The target is a carboxymuconolactone decarboxylase family protein from Methermicoccus shengliensis, with the sequence: MPRAIAYAEKMDEGLGDALSSLYIEVWSEGDIPMKYKHLMAFAIAASNNNIESALKIVERLVKLGATRQEIIETLKLVMWTSGVQVFTDVAGPVMKELEKYGL

The starting design is a 75-residue minibinder: SIENMSLEEQKKLFKERLEKAFKESKTVSEMYRAAAEIYETFLNETADEERLKVMKDIAFEFMKEYKEYMEKESN

Co-folded model of the target and the binder:
């Protein structure tokens, strides 16, 4: 469960309620297939240097049938859009995580 | 595990957890957070997008009913 919801509840119950509803809405079926929605979220987490979130999303991506090549291609986009240093910080941990799943 | 259940088994389990949250919650926020947590367990265990849409609809129905229930109790 995202820590943001608990923090929002402490600040303003209406904000907490809205974030809970948003979480369910964002991570349900839509026009973007779930695998690609997760690839987008992975790219955003990686670009923000949020390695913890990026690795949690990788675990979901594996269950969604994402290939090693799809994850590598996404990291190329991160390098182009967010820079080589962000890529360097994230790539090692991500590739190590993929080894745990036999990718 | 949830991923190995039929749709009807998943719906039954999902509803049972929401019913428990409905009974145990003391505030609208507690119910909403519980619904999101229950949804997250299914999100983590199934890749089936159509089933997750079903769970979303059920979750929103329970959340709406709880909020209406609490509004009546405060009046």
């Amino acid at each position: 469960m995202p820590r943001a919801i608990a923090y929002a509840e402490k600040m303003d119950e209406g904000l907490g309620d809205a974030l809970s509803s948003l979480y369910i809405e964002v991570w349900s079926e839509g026009d973007i297939p779930m695998k690609y929605k997760h690839l987008m979220a992975f790219a955003i987490a990686a670009s923000n240097n949020n390695i913890e979130s990026a690795l949690k999303i990788v675990e979901r991506l594996v269950k969604l049938g994402a290939t090693r090549q799809e994850i590598i291609e996404t990291l190329k986009l991160v390098m182009w859009t967010s820079g080589v240093q962000v890529f360097t910080d994230v790539a090692g941990p991500v590739m190590k995580e993929l080894e745990k799943y036999g990718l | 595990s949830i991923e190995n259940m039929s749709l009807e088994e998943q719906k039954k389990l999902f509803k049972e957890r929401l019913e428990k949250a409905f009974k145990e919650s003391k505030t609208v926020s507690e119910m909403y957070r519980a619904a999101a947590e229950i949804y997250e367990t299914f999100l983590n265990e199934t890749a089936d997008e159509e089933r997750l849409k079903v769970m979303k609809d059920i979750a929103f129905e329970f959340m709406k009913e709880y909020k209406e229930y609490m509004e009546k109790e405060s009046n």

The site on the target is mostly helical. It runs from M1, I5 and A6, past the acidic E9, E13 and D17, to a hydrophobic patch formed by Y23, I24 and W27. It also takes in the loop around E29 and a helix bearing K56, R60, K63 and L64. All structures and outcomes described here are computed predictions rather than measurements.

The binder meets this site with its second and third helices. On helix 2, R33 forms a salt bridge with the target's E9, A36 and Y39 lie against the hydrophobic patch, and E40 pairs with the target's R60. From helix 3, E49 reaches the loop, while K56, F60 and M63 gather around the target's I24. Each variant is made from the best design so far and compared with it.

The first variant, E37A with M63V, scores below the starting design. The binder's E37 only grazes the target's M1, whereas M63 rests on the target's S21 and I24. A short, branched valine may fail to reach that surface, but the complex is not reliably modelled and the two substitutions cannot be separated.

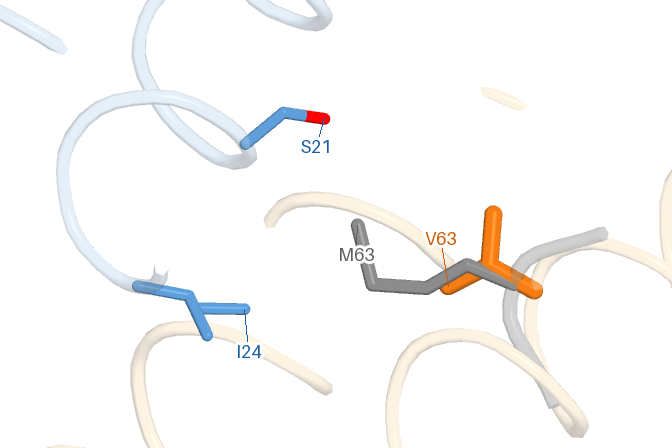
M63V beside the target's S21 and I24, with the old side chain in gray, the new one in orange and target residues in blue. Throughout, dashed lines are the polar contacts of just the one model drawn; some don't hold up in repeat predictions, and the text doesn't count them.

T46I leaves the score essentially unchanged. Neither threonine nor isoleucine at this helix 2 position makes a lasting contact with the target, so the added hydrophobic surface presumably has nothing to cover. The substitution is not kept.

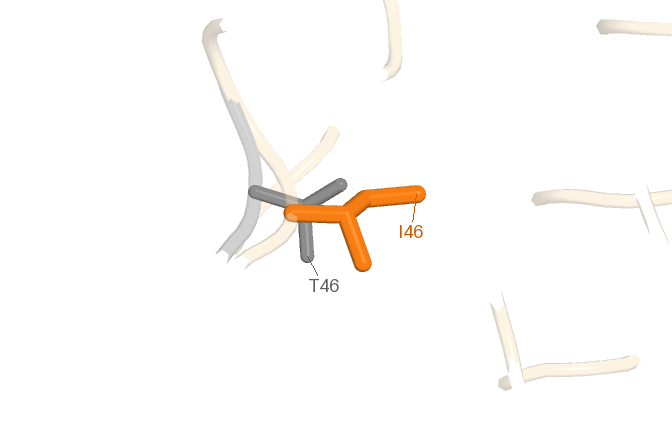
T46I, with no target residue near enough to be drawn.

With Y39L, the design scores far below the start. The binder's tyrosine lies against the target's I24 and W27 and hydrogen bonds to the backbone of W27. Leucine is still hydrophobic but has neither the ring nor the hydroxyl, and their loss probably explains why no dependable binding mode is predicted.

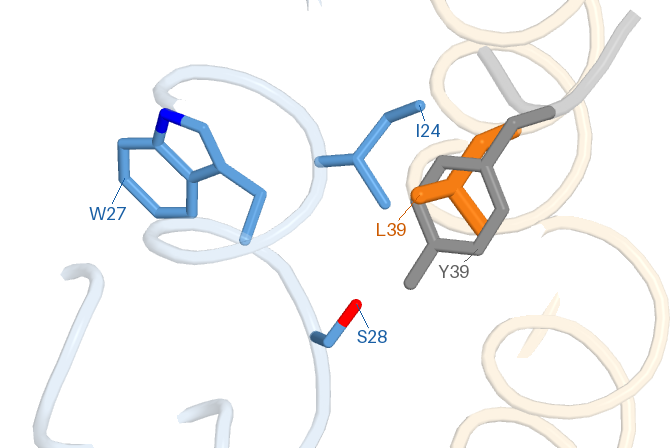
Y39L next to the target's I24, W27 and S28.

A variant combining Y32R, E40D and A59I scores level with the starting design. The binder's R32 adds a salt bridge to the target's D17, D40 retains the glutamate's bonds to the target's Y23 and R60, and I59 meets the target's I24 more fully than alanine does. Against this, the binder's A36 and F60 lose contact with the target's S20 and I24, respectively. Gains and losses may cancel, and the variant is set aside.

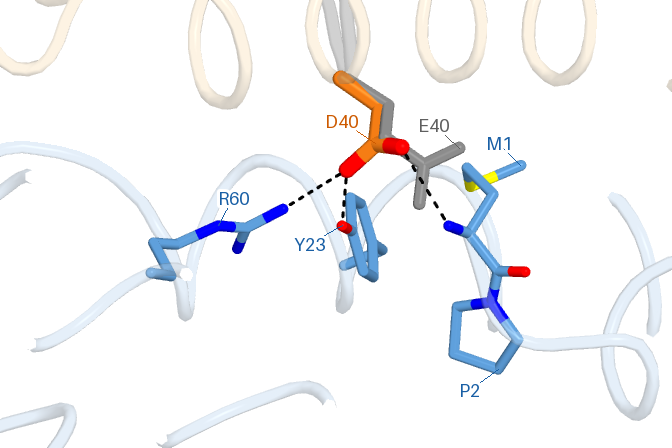
E40D among the target's M1, P2, Y23 and R60.

Together, R33E, N44S and E49K are far inferior by the score, and the binder can no longer be placed with confidence. R33E turns the partner of the target's E9 into a like charge, and N44S shortens a side chain that hydrogen bonds to the target's R60. E49K reverses the charge of a residue bonded to the backbone of the target's M34. Any of these could contribute.

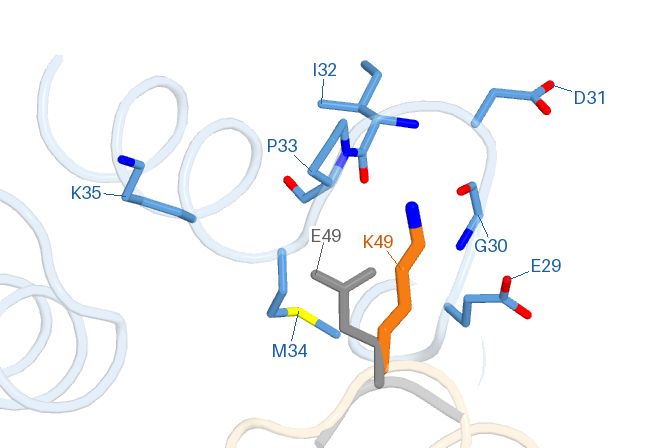
E49K, overlaid on the earlier design's pose, near the target's E29, P33 and M34.

The variant carrying E49Q, K56R and A59G scores far below the start. Originally, the binder's E49 holds the target's M34 backbone, K56 pairs with the target's E25, and A59 just reaches the target's I24. Glutamine removes a charge, arginine reshapes one, and glycine tends to destabilize helices. Helix 3 may therefore be less well anchored, although there is no trustworthy model of the complex to confirm it.

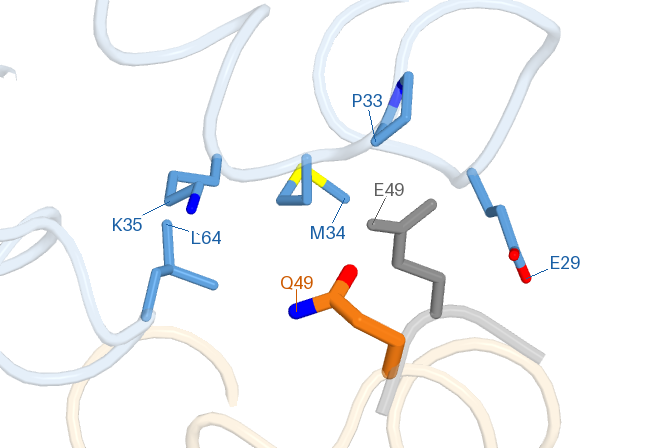
E49Q with the target's E29, P33, M34, K35 and L64.

V28P, E37S and E45Q give a design inferior to the start by the score. These helix 2 residues contact the target marginally or not at all, and the variant's placement is uncertain, so contacts do not explain the decline. Proline may disturb the local backbone, or serine may weaken the helix.

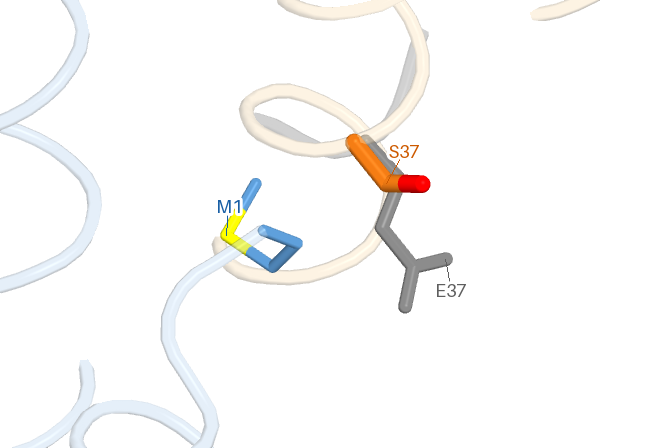
E37S beside the target's M1.

Y32S scores above the starting design. The binder's tyrosine simply leans on the target's D17, whereas serine keeps that contact and adds a hydrogen bond. Nearby, the binder's V28 settles against the same aspartate, and S29 gives up its bond to it and gains one to the target's E9. A small hydroxyl side chain seems to suit this acidic stretch better than a bulky ring. This variant becomes the best design so far.

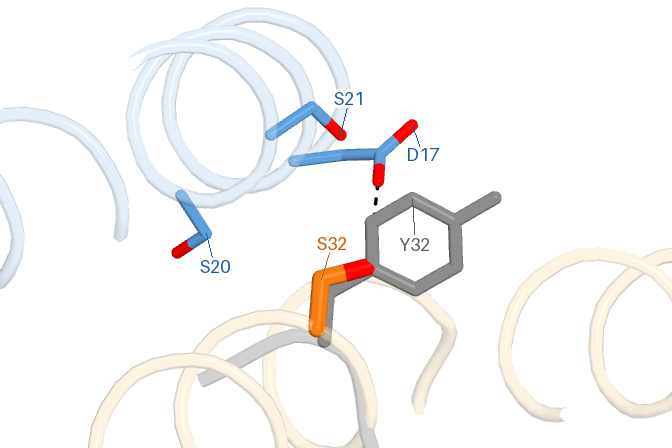
Y32S facing the target's D17, S20 and S21.

Adding R33Y and A47L produces a design superior by the score. At binder position 33, tyrosine gives up the salt bridge but still touches the target's I5 and E9, and extends over M1 and A6. In the loop after helix 2, alanine scarcely reaches the target's L64, while leucine lies against both K63 and L64. Broader nonpolar contact plausibly outweighs the lost salt bridge and the hydrogen bonds lost by the binder's S29, though neither substitution can be credited alone. Both are carried forward with Y32S.

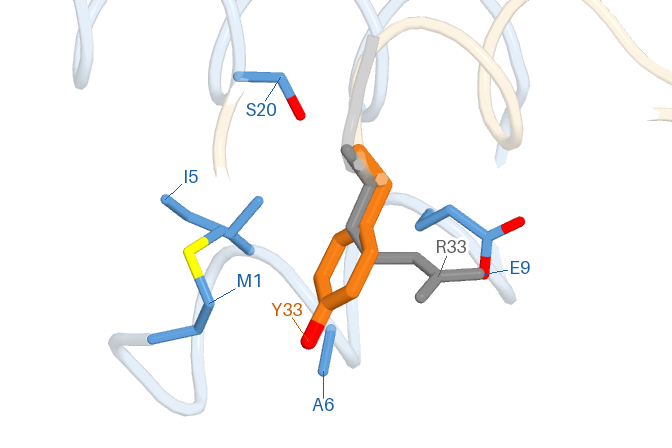
R33Y among the target's M1, I5, A6, E9 and S20.

E30L scores about the same as the best design so far. It replaces a binder glutamate close to the target's like-charged E9 with a leucine that rests on that residue. The repulsion may be too mild for its removal to matter, and the variant is not adopted.

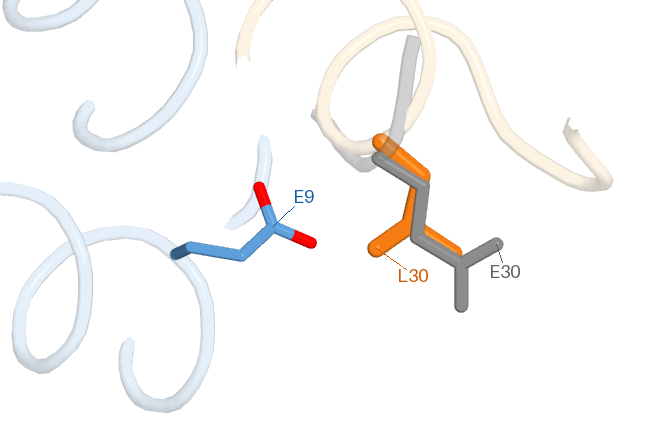
E30L next to the target's E9.

By the score, A36M is far inferior. The binder's alanine fits against the target's M1, S20 and I24. Methionine reaches the target's I5 and Y23 but loses M1, as do the binder's Y33 and E37, and Y33 also parts from the target's E9. The larger side chain appears to wedge open a closely fitted region.

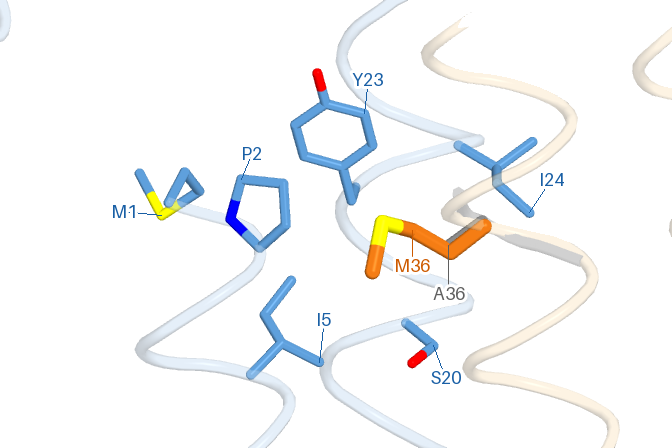
A36M surrounded by the target's M1, I5, S20, Y23 and I24.

Pairing V28I with Y39L puts the score far below the best design so far, and no reliable complex emerges. V28I modestly enlarges a residue that touches the target's D17, while Y39L again removes the ring and hydrogen bond at the target's W27. Since Y39L alone does similar damage to the starting design, it is the likelier cause.

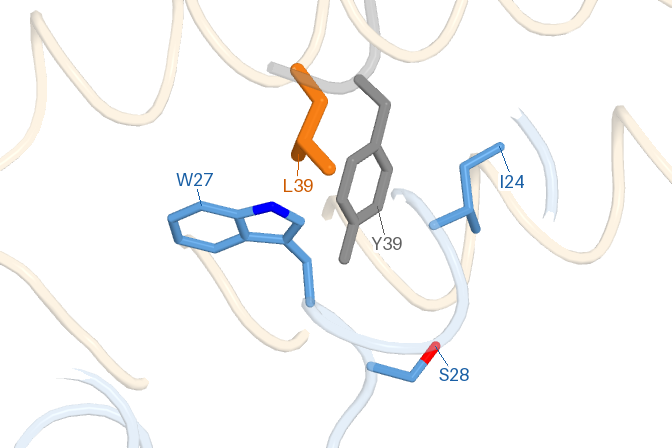
Y39L with the target's I24, W27 and S28.

The variant with Y33D and F60L scores far below the best design so far. Y33D replaces the ring covering the target's M1, I5 and A6 with a negative charge near its E9, and F60L shrinks the residue lying on the target's S21 and I24. Lost packing and charge repulsion are both plausible causes, but the new contacts cannot be modelled with confidence.

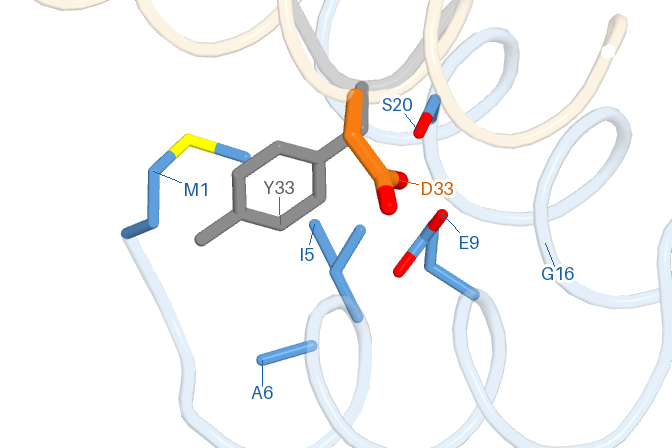
Y33D, overlaid on the earlier design's pose, near the target's M1, I5, A6 and E9.

E37N, E40K and E49Q together are far inferior by the score. The binder's N37 still touches the target's M1, and Q49 shifts its hydrogen bond from the backbone of the target's M34 to that of I32. The binder's K40 loses the hydrogen bonds to the target's M1 and Y23 and the salt bridge with R60, and contacts with the target's K63 also disappear. The charge reversal seems the most disruptive change, although it is not isolated.

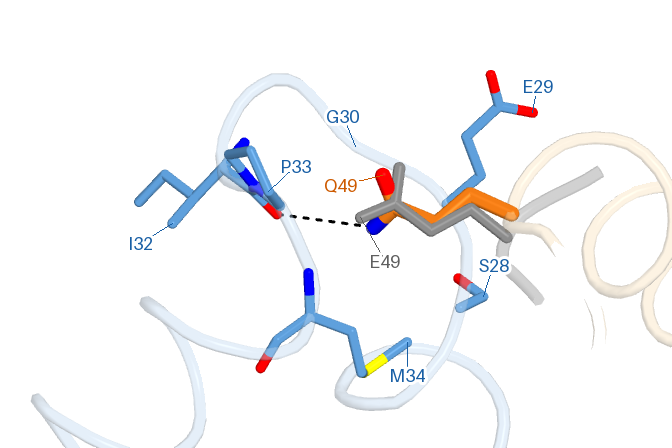
E49Q alongside the target's E29, I32, P33 and M34.

With A36D and E49R, the design scores far below the best so far and has no well-defined position on the target. Aspartate would bring a charge into the tight space by the target's M1 and I24. Arginine, unlike glutamate, cannot use its side chain to accept a hydrogen bond from the target's M34 backbone. Either mismatch might account for the result.

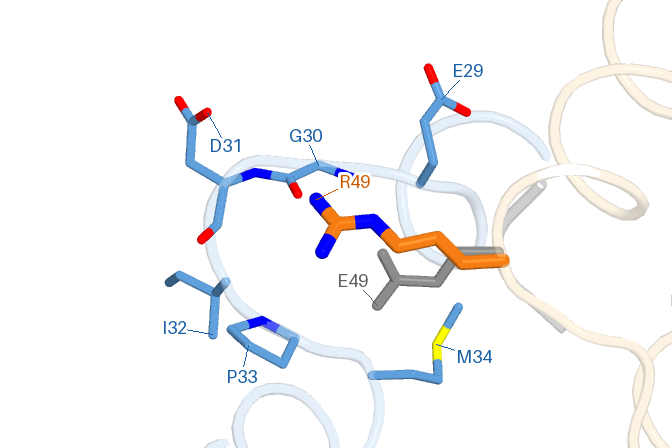
E49R, overlaid on the earlier design's pose, beside target residues E29 to M34.

A variant bearing E30L, N44D and Y69K scores above the best design so far. The binder's N44 hydrogen bonds to the target's R60, whereas D44 forms salt bridges with the target's K56 and R60. The binder's L47 also gains contact with that arginine, and L30 rests on the target's E9. Because E30L alone is neutral and binder position 69 makes no stable contact with either side chain, N44D is the most likely source of the gain, though it is not tested alone. All three substitutions are kept.

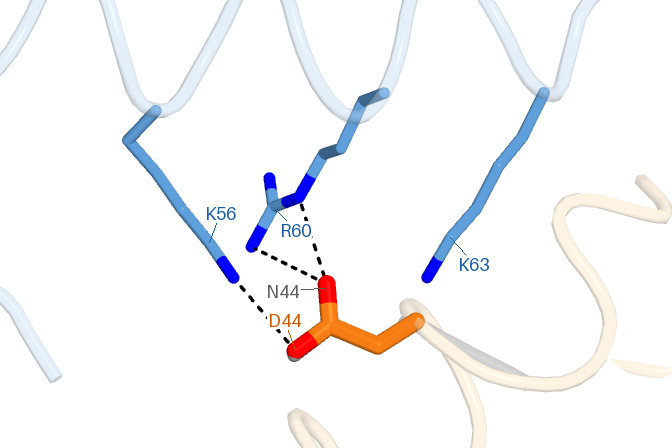
N44D facing the target's K56, R60 and K63.

Y33R with L47A, which restores two starting residues, scores below this new best design. The binder's R33 regains its salt bridge with the target's E9 but leaves M1, and A47 loses the target's R60 and K63 and only brushes L64. The binder's D44 also loses its bridge to the target's K56. This supports the value of tyrosine and leucine as a pair, and both stay.

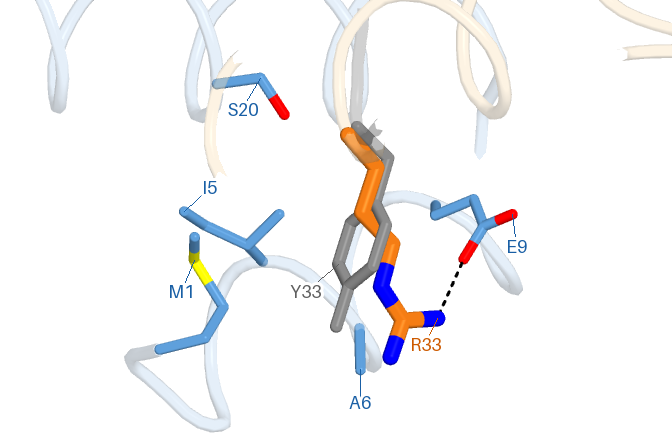
Y33R among the target's M1, I5, A6, E9 and S20.

The best design overall carries E30L, Y32S, R33Y, N44D, A47L and Y69K. It scores far above the start, and its interface is predicted with confidence. Its sequence is: SIENMSLEEQKKLFKERLEKAFKESKTVSLMSYAAAEIYETFLDETLDEERLKVMKDIAFEFMKEYKEKMEKESN

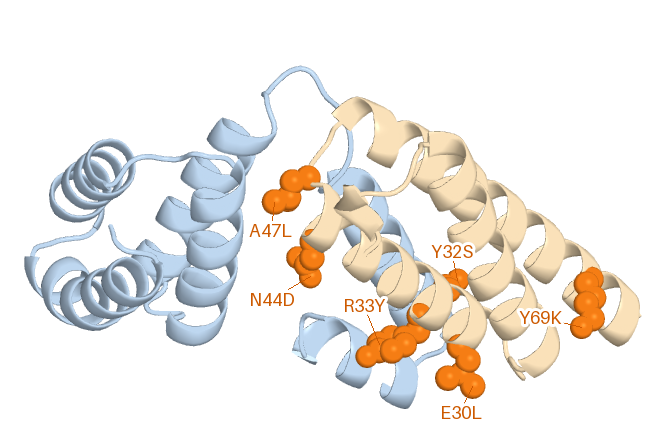
The whole final complex, with the target in pale blue, the binder in pale orange and the side chains that differ from the start as orange spheres.

Against this target, the predictions favor a binder whose second helix follows the changing chemistry of the site. At the hydrophobic center they favor a small residue at binder position 36 and a tyrosine at 39, able both to cover the target's I24 and W27 and to bond to the backbone. Opposite the target's D17, serine at 32 is preferred to tyrosine. These preferences rest on single substitutions. Combined substitutions further suggest an aromatic ring at 33 over the target's N-terminal residues, a leucine at 47 against the target's K63 and L64, and acidic side chains at 40 and 44 facing the basic patch around the target's R60.

On helix 3, the best-scoring design retains E49 at the target's M34 backbone, K56 opposite the target's E25 and E29, and the large hydrophobic F60 and M63 near the target's S21, although none of these is varied alone. The predictions most clearly disfavor added bulk at binder position 36 and leucine in place of Y39. Less directly, they argue against negative charge at 33 or 36, positive charge at 40, and replacing the glutamate at 49.